Side-chain changes in an antibody Fv designed against a Cro/CI family regulator

The site on this Cro/CI family transcriptional regulator from Bacillales mixes acidic and basic side chains with nonpolar patches across helices and loops. A binder must cover the nonpolar surface while supplying polar partners for the charges it shields from water. All structures and outcomes here are computed, and none has been confirmed by experiment.

Target sequence: MLKNSVREFRARFRFSQQDLADKIGVTRQTIGLIEKGDYAPSVTLALKIAAAFEVPVEEVFRLEGEI

Starting Fv: VH: QVQLVQSGAEVKKPGASVKVSCKASGYNFTNTFINWMRQAPGQGLEWMGWIYTLLALTKYADKFQGRVTFTLDTSISTAYMELSRLRSDDTAVYYCARRRRDQPALDYWGQGTLVTVSS VL: DVVMTQSPLSLPVTLGQPASISCRSSQSLVDFRGITYLHWYLQKPGQSPQLLIYKASNRASGVPDRFSGSGSGTDFTLKISRVEAEDVGVYYCMQNLQSPYTFGQGTKLEIK

Binder residues are marked HC (heavy chain) or LC (light chain), and numbering runs sequentially along each chain. Each mutant is built on and compared with the template, the best design so far, which is initially the starting Fv.

Mutant LC Y37G + LC S99R has sharply decreased predicted affinity relative to the template. In the template, LC Y37 lies against target R12 and hydrogen-bonds to it, while LC S99 hydrogen-bonds to target E54. The mutant cannot be placed reliably. Losing the tyrosine ring is a plausible cause, but the changes are not separated.

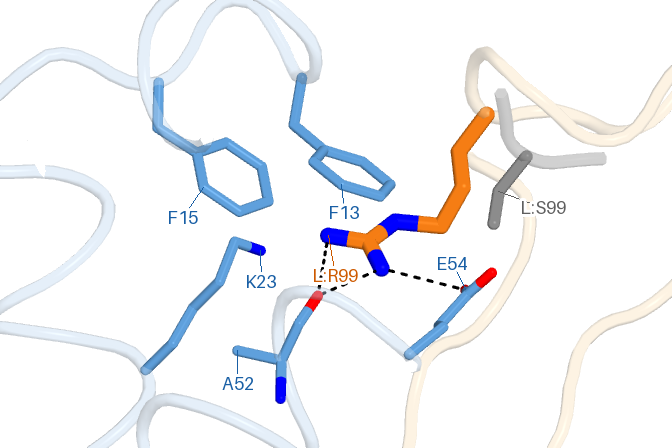
LC S99R near target F13, F15 and E54, with the old side chain gray, the new one orange and target residues blue. Only one of the repeated predictions is pictured each time, with dashes for its possible hydrogen bonds; the description keeps to bonds found in a majority of the models.

Engineering in HC L57D + LC R33E + LC Y37F is predicted to make the Fv a much looser partner. HC L57 normally touches target A51, and LC R33 rests on target F9 and pairs with target E59. No dependable complex emerges. Charge on a nonpolar patch, repulsion from target E59 and loss of the hydroxyl serving target R12 could each contribute.

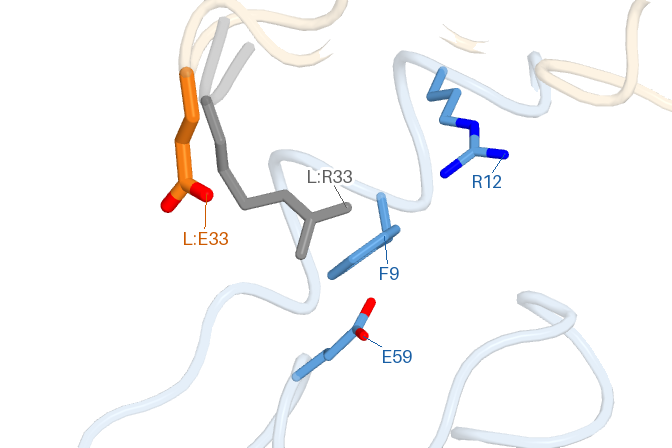
LC R33E laid onto the template pose, with target F9, R12 and E59.

According to the prediction, HC L57I + LC F32H + LC L97Q binds far worse than the template. LC F32 ordinarily covers target S5, E8 and F9, and LC L97 flanks target R12. Both become more polar, while isoleucine alters the shape facing target A51. With the mutant's placement uncertain, no single change can be blamed.

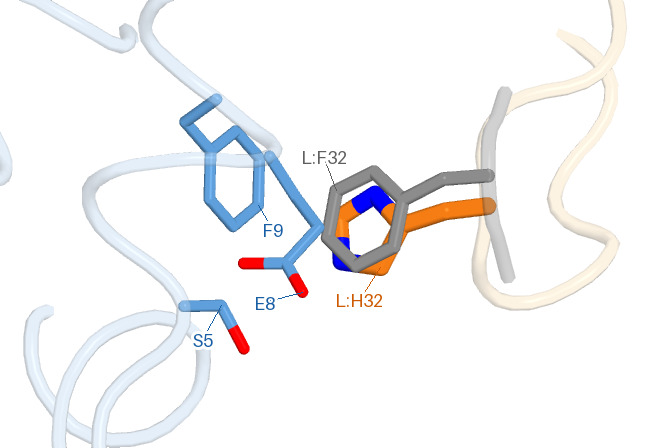
LC F32H beside target S5, E8 and F9.

The affinity of HC Y52G + HC D102F + LC Q27D is estimated to be far below the template's. HC Y52 sits against target A51, whereas HC D102 only grazes target P56 and E59, and LC Q27 target R14. Removing the tyrosine sacrifices the firmest of these contacts, although the mutant yields no trustworthy structure to confirm a cause.

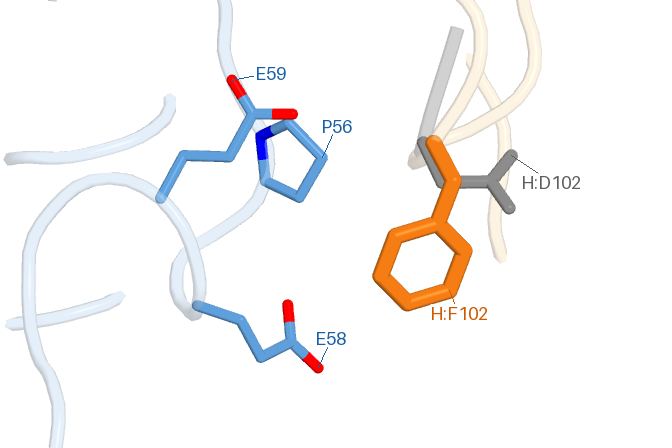
HC D102F laid onto the template pose, with target P56, E58 and E59.

If HC L54Y is introduced, predicted binding is about unchanged, and the template is kept. This CDR-H2 leucine leans on target L47. Tyrosine only brushes that residue, and neighbouring HC L55 loses its contact with it too, suggesting that this patch contributes little.

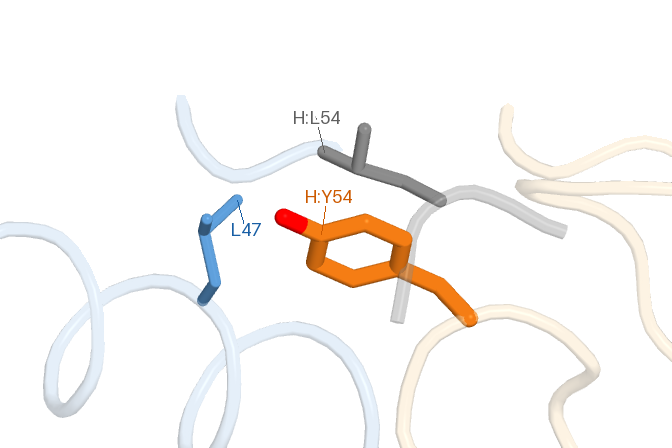
HC L54Y beside target L47.

For HC R99S, the prediction is much worse binding. The CDR-H3 arginine hydrogen-bonds to the backbone of target E54, and without it the Fv has no well-defined position. Serine is probably too short to reach, and it also removes a positive charge near an acidic residue.

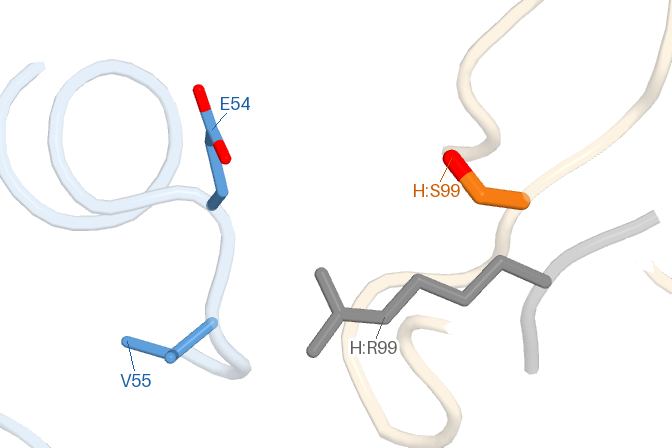
HC R99S beside target E54 and V55.

Mutant LC F32K + LC S99K shows a large decrease in computed affinity. Flexible, charged lysines replace the ring covering target S5, E8 and F9 and the hydroxyl bonded to target E54. The binding mode becomes uncertain, suggesting that nearby glutamates do not guarantee a useful salt bridge.

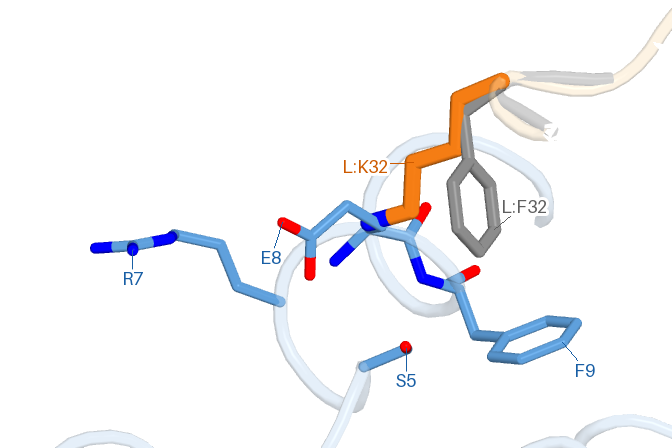
LC F32K laid onto the template pose, with target S5, R7, E8 and F9.

With HC R101S + LC F32K built in, the Fv is expected to be a far looser partner. HC R101 lies on target P56 and forms a salt bridge with target E58, which serine cannot reproduce. The ring over target F9 disappears as well, and either loss could explain why no convincing complex is found.

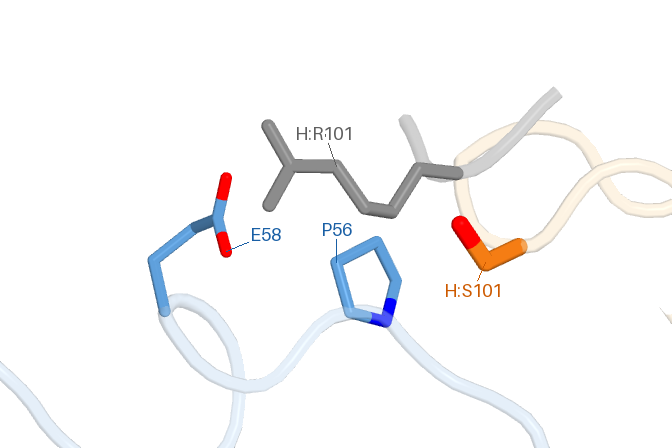
HC R101S beside target P56 and E58.

The prediction has HC F33I + LC R33W + LC Y37E binding much worse than the template. HC F33 makes only marginal contact with target E54, but the LC changes remove the charge paired with target E59 and the ring against target R12. Glutamate might in principle pair with that arginine, yet no reliable arrangement results.

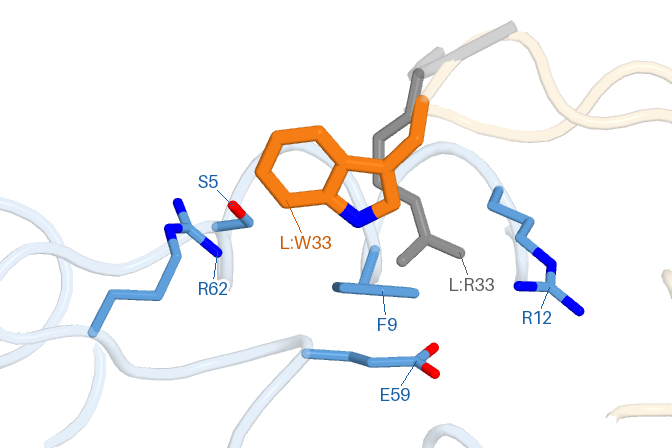
LC R33W laid onto the template pose, with target F9, R12 and E59.

Estimated affinity for HC L55Y + LC D31N + LC F32S is far lower than the template's. HC L55 contacts target L47, and LC D31 lightly touches target R12. The new contacts cannot be assigned. Every mutant replacing LC F32 fares badly, which suggests that its ring matters, although it is never changed alone.

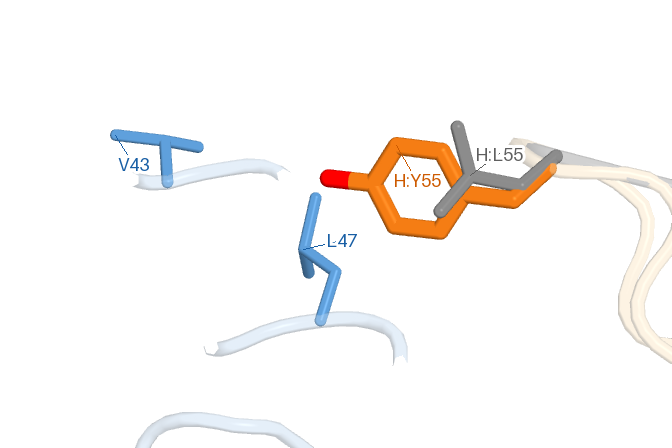
HC L55Y laid onto the template pose, with target V43 and L47.

If HC L54H + HC R99S is introduced, modelled binding is impaired. Neither new residue holds a steady contact, HC L55 leaves target L47, and HC R101 loses its salt bridge to target E58. New interactions, including a salt bridge from HC K59 to target E54, may partly compensate. Why the loss is milder than with HC R99S alone remains unclear.

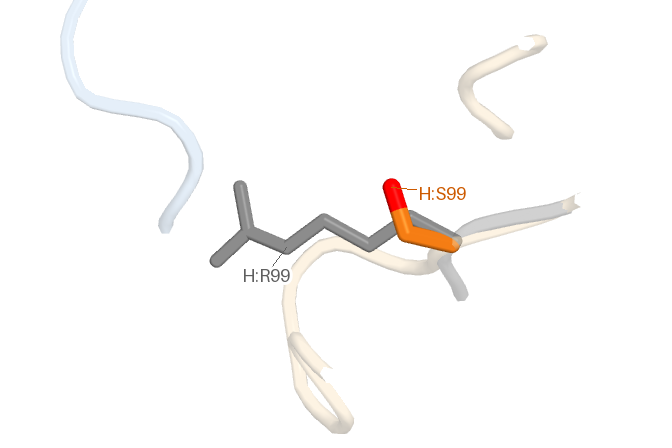
HC R99S with the template laid onto the new pose and no target residue near enough to draw.

For LC S99H, the prediction is far better binding, and this mutant becomes the template. Histidine keeps the hydrogen bond from CDR-L3 to target E54 and adds contact with target F13, while LC Q98 settles against target R14. The imidazole likely suits this spot because it offers both a hydrogen-bonding group and a compact aromatic face, a combination that serine, lysine and arginine lack.

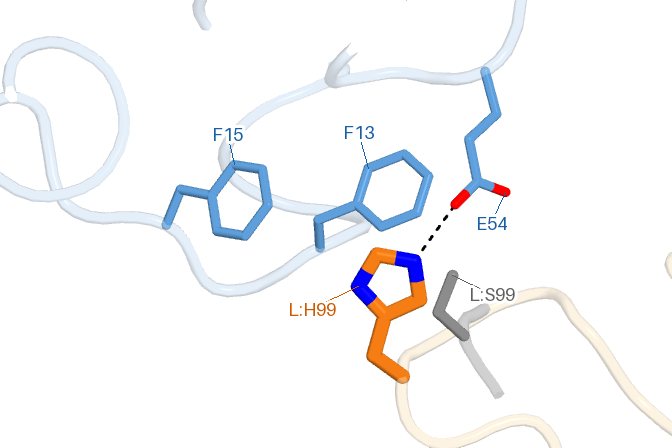
LC S99H beside target F13, F15 and E54.

Mutant HC F33K + LC Q98Y has greatly decreased predicted affinity relative to the new template. There, HC F33 rests on target A51 and E54, and LC Q98 hydrogen-bonds to target R14 and the backbone of target R12. The mutant's orientation is unresolved. Lysine may cover that surface poorly, and tyrosine may not fit where glutamine does.

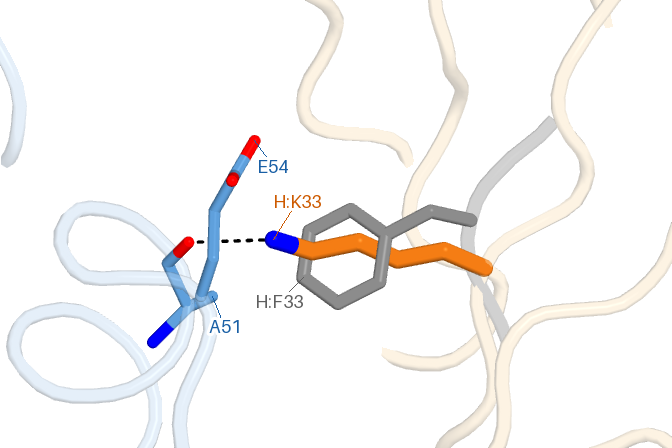
HC F33K beside target A51 and E54.

Engineering in HC L57M + HC R101Y is predicted to give a tighter partner, and both changes are carried forward. HC L57 touches target K23 and A51, whereas methionine spreads over target K48, A51 and A52, perhaps because its unbranched chain follows the helix more easily. HC Y101 stays on target P56 and trades the salt bridge with target E58 for a hydrogen bond to the backbone of target V57. HC F33 loses contact with target A51. Either change could account for the gain.

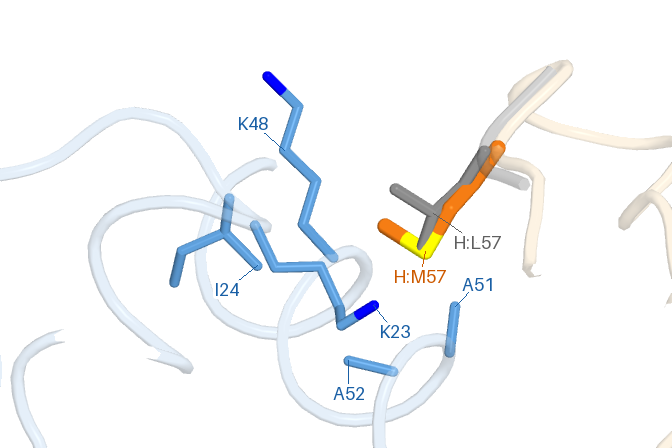
HC L57M beside target K23, K48, A51 and A52.

According to the prediction, HC F33Y + HC R99K + LC L97I binds better than the template, which it replaces. HC Y33 stays against target E54, regains target A51 and hydrogen-bonds to the alanine's backbone. HC K99 keeps the bond to the backbone of target E54 and adds a salt bridge to its side chain. LC I97 holds target R12 as leucine does.

Elsewhere, HC D102 meets target P56, while HC Y101 and LC Q98 lose their bonds to the target backbone. The new polar contacts plausibly outweigh those losses, but no change is isolated.

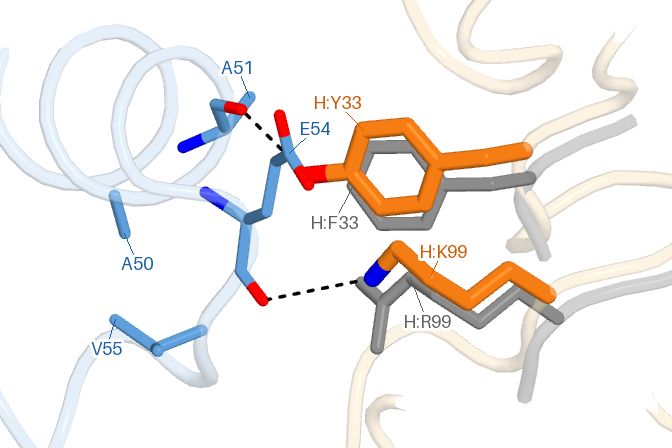
HC F33Y + HC R99K beside target A50, A51, E54 and V55.

The affinity of HC Y33W + LC D31Y + LC Q98W is estimated to be far lower than the template's. HC W33 retains the tyrosine's contacts. LC Y31 exchanges a salt bridge with target R12 for contacts with target S5, E8, F9 and E59, and LC W98 lies against target R12 instead of bonding to target R14. The Fv shifts, gaining some contacts but losing others at target S5, A51 and P56. The larger rings may displace a well-matched polar network.

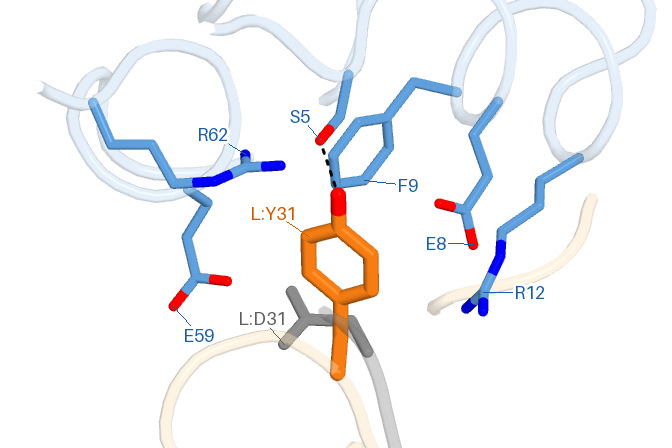
LC D31Y with the template laid onto the new pose, near target S5, E8, F9, R12 and E59.

The best design overall carries HC F33Y + HC L57M + HC R99K + HC R101Y + LC L97I + LC S99H. It is predicted to bind far better than the starting Fv, and its interface is modelled with confidence.

Final Fv: VH: QVQLVQSGAEVKKPGASVKVSCKASGYNFTNTYINWMRQAPGQGLEWMGWIYTLLAMTKYADKFQGRVTFTLDTSISTAYMELSRLRSDDTAVYYCARKRYDQPALDYWGQGTLVTVSS VL: DVVMTQSPLSLPVTLGQPASISCRSSQSLVDFRGITYLHWYLQKPGQSPQLLIYKASNRASGVPDRFSGSGSGTDFTLKISRVEAEDVGVYYCMQNIQHPYTFGQGTKLEIK

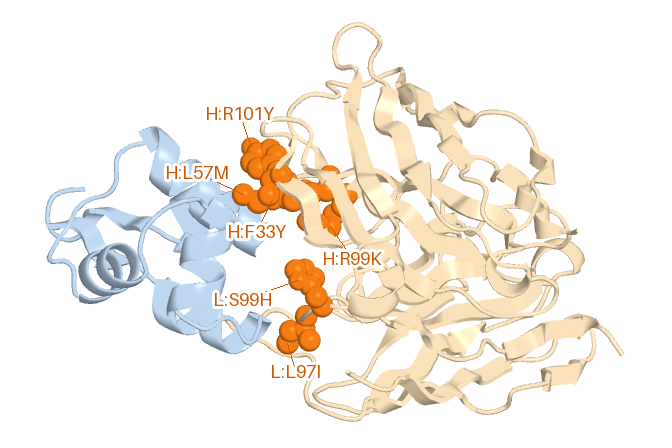
The final complex, with the target pale blue, the binder pale orange and side chains that differ from the start as orange spheres.

The predictions favor a binder that surrounds target E54 and R12. Around target E54, they favor a long cationic side chain at HC 99, histidine at LC 99 that also reaches target F13, and hydrogen bonds from HC W50 and LC Y101. Target R12 is held by the charge of LC D31, the ring and hydroxyl of LC Y37, and the backbone of LC N96 and LC I97, with LC Q98 serving nearby target R14.

Around these polar centres, the favored design places tyrosines at HC 33 and HC 52 and a flexible nonpolar chain at HC 57 over target A51. It also has tyrosine at HC 101 on target P56, phenylalanine at LC 32 on target F9, and arginine at LC 33 paired with target E59. The clearest change to avoid is shortening HC 99 to serine. Combined changes also argue against removing the rings at LC 32, LC 37, HC 33 or HC 52, putting long cations at LC 99, or crowding LC 31 and LC 98 with large aromatics.